Q: What is the target, and where is the site?

A: It is a DUF6855 domain-containing protein from Microbacteriaceae. The site is a mostly helical surface mixing hydrophobic and charged side chains. Structures and outcomes alike are computed here, with nothing measured in a lab.

Q: The target sequence is: MTMGTRLDPWTLTTPAGDATYQAFIEGDELICELEGATLSYHARSIYDLHEWLVEQGEWVPLGAADEHTEAPQGSVEQFGRSDGNPVGGWFGLLVGQRGQFAVYLPPVLERLGLADLEHGEHAARVRAI

The starting nanobody, numbered sequentially along its chain, is: QVQLVESGGGLVQPGGSLRLSCVDSRSIFRYYIMNWYRQAPGKERELVAALDIVYGPKYADSVKGRFTISRDNAKNTVYLQMRDLKPEDTAVYYCNLKGYRPGYESPWGQGTQVTVSS

The predicted pose of the binder on its target:
Amino acid sequence: MTMGTRLDPWTLTTPAGDATYQAFIEGDELICELEGATLSYHARSIYDLHEWLVEQGEWVPLGAADEHTEAPQGSVEQFGRSDGNPVGGWFGLLVGQRGQFAVYLPPVLERLGLADLEHGEHAARVRAI
Amino acid sequence: QVQLVESGGGLVQPGGSLRLSCVDSRSIFRYYIMNWYRQAPGKERELVAALDIVYGPKYADSVKGRFTISRDNAKNTVYLQMRDLKPEDTAVYYCNLKGYRPGYESPWGQGTQVTVSS
């Protein structure tokens, strides 16, 4: 039960089921390889999201939104963007590399056994286990 | 009081197997780094295995290939599966659990004795 590597990455599915991507840890980065893009989040985001979900105690809306759209209040997306995070807003990612935190991080937590994640066209929520 | 409890030790012949368990009465969900140490009489405590849920397992050279660290979130338990045991593995085994935040680590438990008779 450990994260994938560049040579043996995980294949994950977005919560809505509309795409797959590869995920792995390299150095201090969680790399998500999408069709046509590569996203890189600080690996601590896995710990920070899980701790935040535990503190919520209930199902939390994903609130997925592209980086140009305001994230819904109280959502995983808003949490990921917060300047209050230990490594700063967007977990330090540059403009154009940010992606949708609420789309690509929750499946990682689910695969680790840390979260329950809704799936399907109307998937909207996640909670810590 | 939070108490970390190791168990599963015992007397075993060379080549045998044991599985050690480590339980925190609260929850291991907040511990992302799990360590097993051992200490033989007259020797320093040494790290045997570590599991970071993000970065994966690491092992001391002396046990690599024979020991496997794992966790079961449903049971709040960390395991050390020991195979092909040798007399030099005789020691008291301790687990130590750490969170990501400073100061988030378990106190030491009493340990569990593993004895591999020659």
């Amino acid at each position: 039960m450990t994260m994938g590597t560049r040579l043996d990455p995980w294949t994950l599915t977005t919560p809505a089921g509309d795409a797959t991507y590869q995920a792995f840890i390299e150095g201090d980065e969680l790399i998500c390889e999408l069709e046509g893009a590569t996203l890189s989040y600080h690996a601590r985001s896995i710990y920070d999201l899980h701790e935040w979900l535990v503190e919520q105690g209930e199902w939390v809306p994903l609130g997925a939104a592209d980086e140009h759209t305001e994230a819904p209040q109280g959502s995983v997306e808003q949490f990921g963007r917060s300047d209050g995070n230990p490594v700063g807003g967007w977990f330090g990612l540059l403009v154009g590399q940010r992606g949708q935190f609420a789309v690509y991080l929750p499946p990682v937590l689910e695969r680790l056994g840390l979260a329950d994640l809704e799936h399907g066209e109307h998937a909207a929520r996640v909670r810590a286990i | 009081q939070v108490q970390l409890v190791e168990s599963g030790g015992g007397l075993v012949q060379p080549g045998g197997s044991l599985r050690l368990s480590c339980v925190d009465s609260r929850s291991i969900f907040r511990y992302y780094i799990m360590n097993w140490y051992r200490q033989a009489p007259g020797k320093e405590r040494e790290l045997v295995a570590a599991l970071d849920i993000v970065y994966g397992p690491k092992y001391a050279d002396s046990v690599k290939g024979r020991f496997t660290i794992s966790r079961d979130n449903a049971k709040n338990t960390v395991y050390l599966q020991m195979r092909d045991l040798k007399p030099e593995d005789t020691a008291v085994y301790y687990c130590n659990l750490k969170g990501y935040r400073p100061g988030y680590e378990s106190p030491w438990g009493q340990g569990t004795q593993v004895t591999v008779s020659s």

Round one makes the binder replacements F29->R + R30->T in CDR1. F29 rests against target I129, while R30 has no steady partner. True or false: this would boost predicted affinity.

A: True, it rises sharply, and this design becomes the parent for further edits. R29 touches target V54 and I129, and T30 meets target E51 and V54, though binder R101 loses a salt bridge to target E55. Wider coverage of the helix probably helps, but neither replacement can be credited alone.

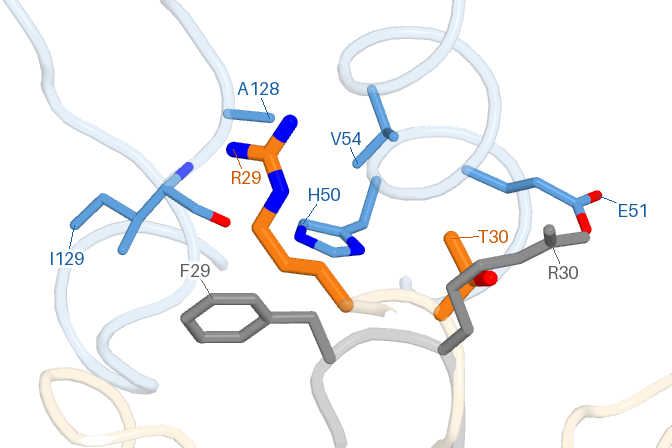
F29->R + R30->T, with old side chains gray, new ones orange, and target H50, E51, V54 and I129 blue. Each close-up shows one of several predicted models, with close polar atoms joined by dashes; some don't hold up in repeat predictions, and the text doesn't count them.

Q: Y55 in CDR2 lies against target I25, and R101 in CDR3 forms a salt bridge with target E51. Up, down, or flat: predicted binding after Y55->K + R101->T?

A: Far down, with no reliable bound structure. Giving up both an aromatic ring and a charge pair may be responsible.

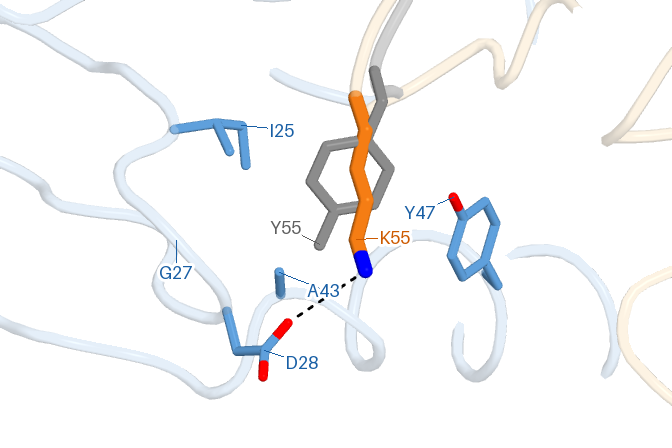
Y55->K near target I25, G27 and D28.

Q: Y32 in CDR1 nestles against target Y47 and H50, hydrogen-bonding to H50 and the E51 backbone. R101 pairs with that glutamate. If we make Y32->L + R101->K, do we lose affinity?

A: Yes, predicted affinity falls steeply, and the binder's placement is uncertain. Lysine keeps the charge, but leucine cannot supply tyrosine's side-chain hydrogen bonds, a possible cause.

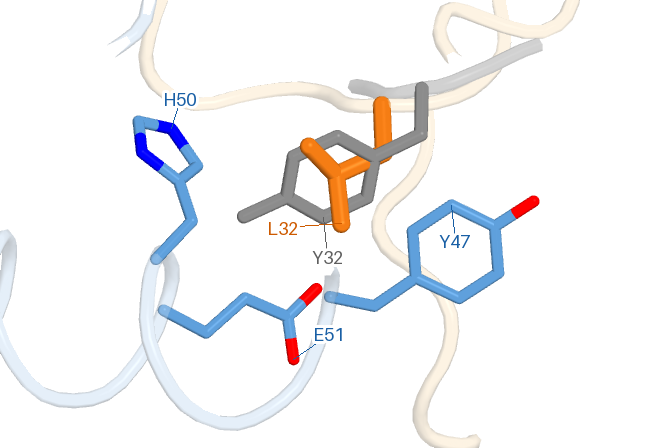
Y32->L beside target Y47, H50 and E51.

Q: I53 in CDR2 contacts target Y47 and L114. Would I53->V be expected to raise or lower binding relative to the parent?

A: Lower it greatly, most likely. No dependable complex emerges, so contacts cannot explain why trimming one carbon costs this parent so much.

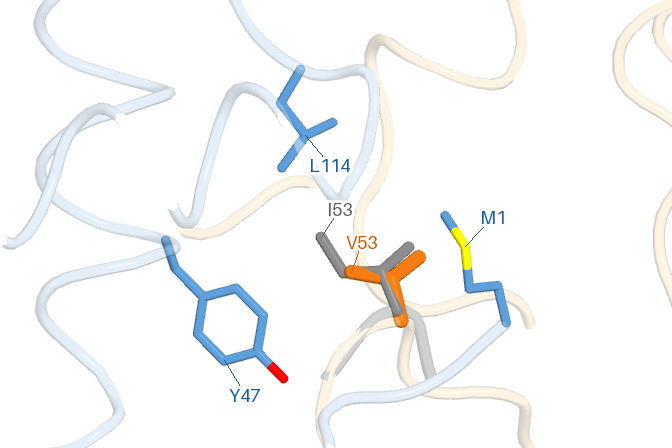
I53->V with target M1, Y47 and L114.

Q: T30 touches target E51 and V54, and Y55 touches target I25. What is the expected affinity change for T30->I + Y55->I?

A: A large decrease, without a trustworthy pose. Isoleucine may suit the charged neighbour of position 30 poorly, or fail to replace the flat ring at 55.

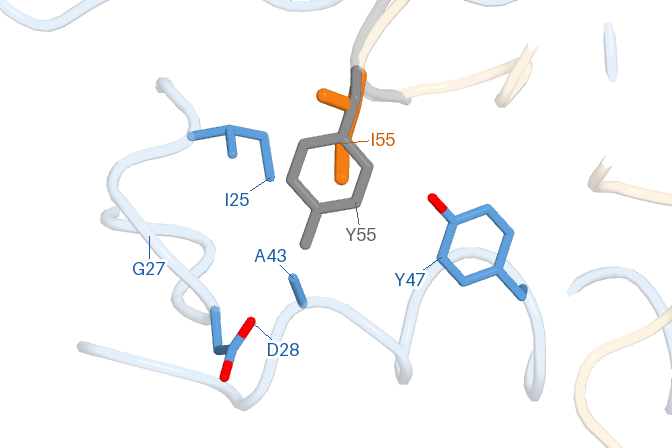
Y55->I near target I25, G27 and D28.

Q: G56 in CDR2 only grazes target T2. How would you characterise the effect of G56->H?

A: Strongly unfavourable: predicted binding suffers, and no clear docking remains. The loop may need glycine's small size or backbone freedom.

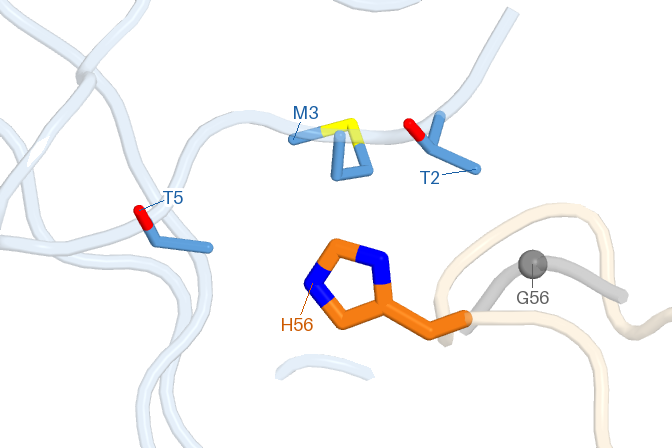
G56->H beside target T2, M3 and T5.

Q: D52 in CDR2 hydrogen-bonds to target Y47, while Y100 in CDR3 leans on target R44 and Y47. True or false: D52->Y + Y100->E would boost affinity.

A: False; predicted affinity drops heavily, leaving the new contacts unknown. Tyrosine might crowd position 52, and glutamate might be repelled by target D48 and E51.

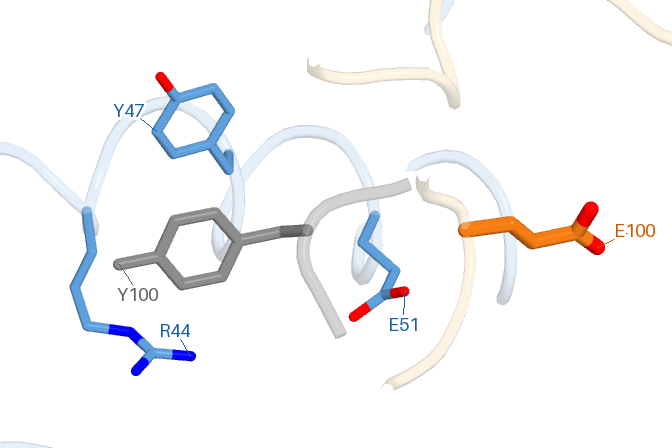
Y100->E laid onto the parent's pose, with target R44, Y47 and E51.

Q: M34 in CDR1 makes no lasting target contact, and I53 sits against target Y47 and L114. Up, down, or flat: predicted binding after M34->S + I53->V?

A: Up, and this becomes the parent. S34 also lacks a steady partner, and V53 keeps only target Y47. Binder T30 loses target E51, and binder N73 loses a hydrogen bond to the target L112 backbone. These contacts do not explain the gain. Since I53->V alone fares badly, S34 evidently changes how valine is tolerated, perhaps by shifting the loops.

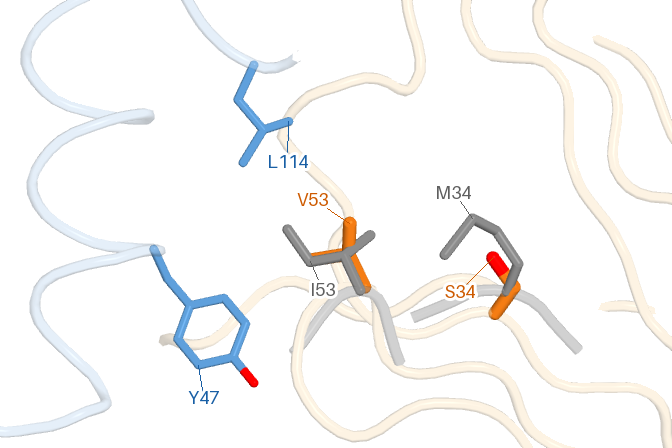
M34->S + I53->V with target Y47 and L114.

Q: Y32 engages target Y47, H50 and E51, while Y104 in CDR3 just brushes that E51. If we make Y32->N + Y104->H, do we lose affinity?

A: Yes, a large loss is predicted, with no settled pose. Asparagine may be too short to stand in for Y32, though H104 could contribute.

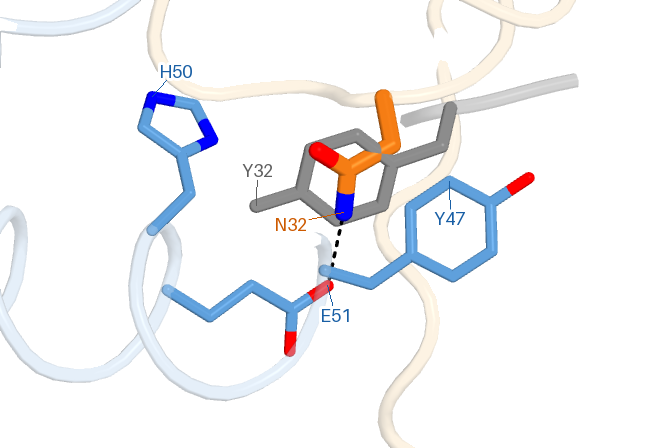
Y32->N facing target Y47, H50 and E51.

Q: Binder V54 in CDR2 sits among target I25, I46 and Y47, with a backbone hydrogen bond to target M3. R101 pairs with target E51. Would V54->Y + R101->L be expected to raise or lower binding?

A: Lower it, most likely by a lot, and the complex is unresolved. Tyrosine may overfill the hydrophobic patch, and leucine cannot form the salt bridge.

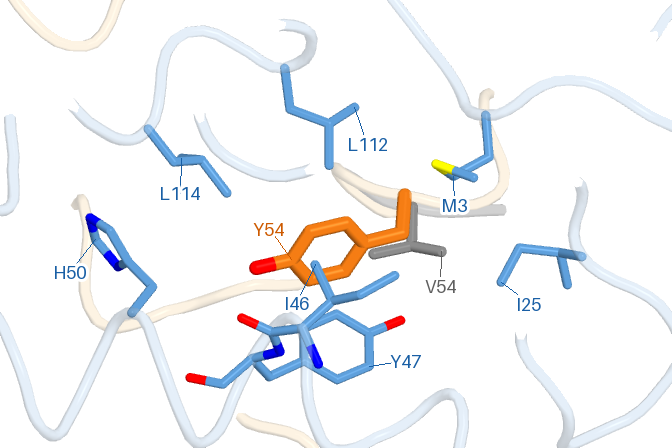
V54->Y laid onto the parent's pose, among target M3, I25, I46 and Y47.

Q: D52 touches and hydrogen-bonds to target Y47. Y55 contacts target I25 and bonds to the target G27 backbone. What affinity change is expected for D52->S + Y55->T?

A: A large decrease, with no convincing placement. Both replacements can hydrogen-bond, but may be too short to reach those partners.

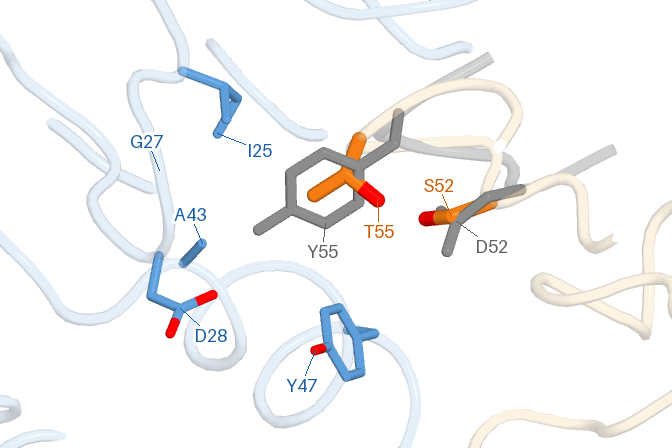
D52->S + Y55->T near target I25, G27 and Y47.

Q: G56 skims target T2, and R101 holds its salt bridge to target E51. How would you characterise G56->P + R101->K?

A: Unfavourable: modelled binding suffers. Yet P56 presses against target T2, K101 keeps the bridge, and binder Y100 gains a hydrogen bond to target Y47. The contacts do not account for the decline; proline may strain the loop.

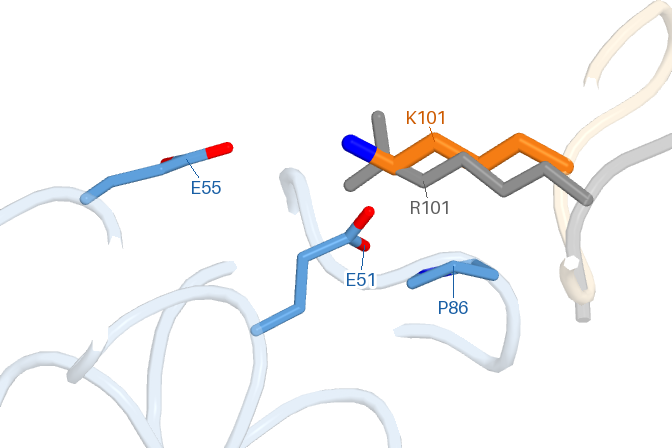
R101->K with target E51, E55 and P86.

Q: Y32 meets target Y47, H50 and E51, and Y55 meets target I25 and G27. True or false: Y32->H + Y55->K would boost affinity.

A: False; computed affinity falls sharply. H32 retains those partners, but K55 merely grazes target Y47. Binder R29 loses contacts with target V54 and the I129 backbone, and binder V53 leaves target Y47, while binder Y100 and Y104 gain contacts with target E51. This suggests a shift into a poorer fit.

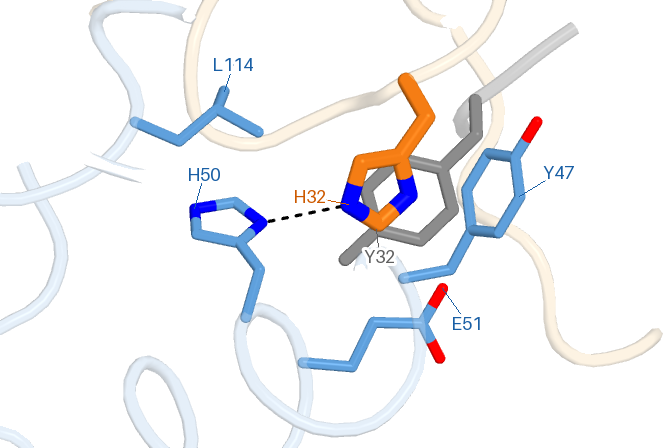
Y32->H among target Y47, H50, E51 and L114.

Q: Y100 lies against target R44 and Y47. Up, down, or flat: predicted binding after Y100->N?

A: Up, making this the parent. N100 still touches target Y47, hydrogen-bonds to target D48, and bonds through its backbone to target R44. A small neutral amide probably suits this charged patch better than a bulky ring.

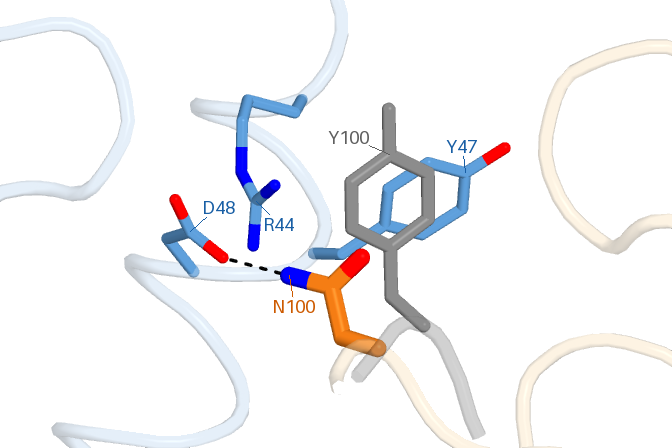
Y100->N beside target R44, Y47 and D48.

Q: R29 lies along target H50, V54 and I129, hydrogen-bonding to the I129 backbone. D52 bonds to target Y47. If we make R29->Y + D52->I, do we lose affinity?

A: Yes, predicted affinity plunges, and no credible pose remains. Isoleucine cannot replace aspartate's hydrogen bond, and tyrosine may lack arginine's flexible reach.

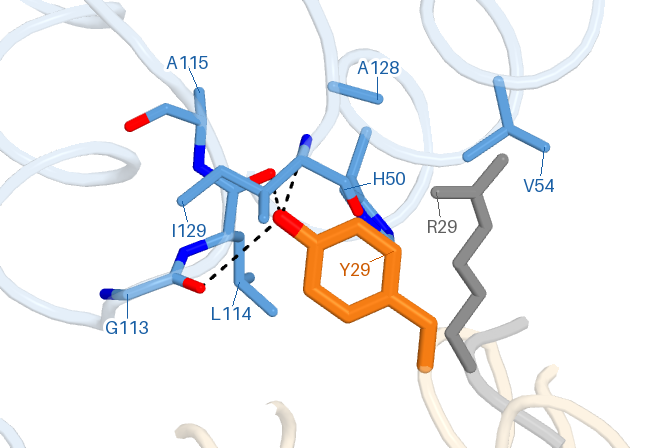
R29->Y near target H50, V54 and I129.

Q: Which design comes out best?

A: The one carrying F29->R + R30->T + M34->S + I53->V + Y100->N, predicted to bind far better than the start, with a confidently modelled interface: QVQLVESGGGLVQPGGSLRLSCVDSRSIRTYYISNWYRQAPGKERELVAALDVVYGPKYADSVKGRFTISRDNAKNTVYLQMRDLKPEDTAVYYCNLKGNRPGYESPWGQGTQVTVSS

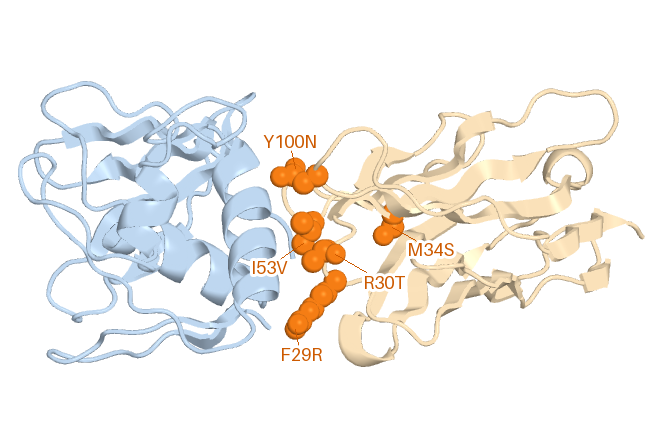
The final complex, with the target pale blue, the binder pale orange and changed side chains as orange spheres.

Q: What does this target want from a binder?

A: The predictions favour surrounding target Y47 with an aromatic Y32, a hydrogen-bonding D52, compact hydrophobic residues at 53 and 54, and a small polar N100 that also reaches target D48. Valine at 53 is favoured only alongside S34. Around that centre, they favour a long R29 and small T30 against target V54, the Y55 ring on target I25, glycine at 56, and a positive R101 facing target E51.

They disfavour bulk at binder position 56. They also argue against replacing Y32, D52 or Y55, enlarging binder V54, or removing the charge at 101, though that evidence comes from paired replacements.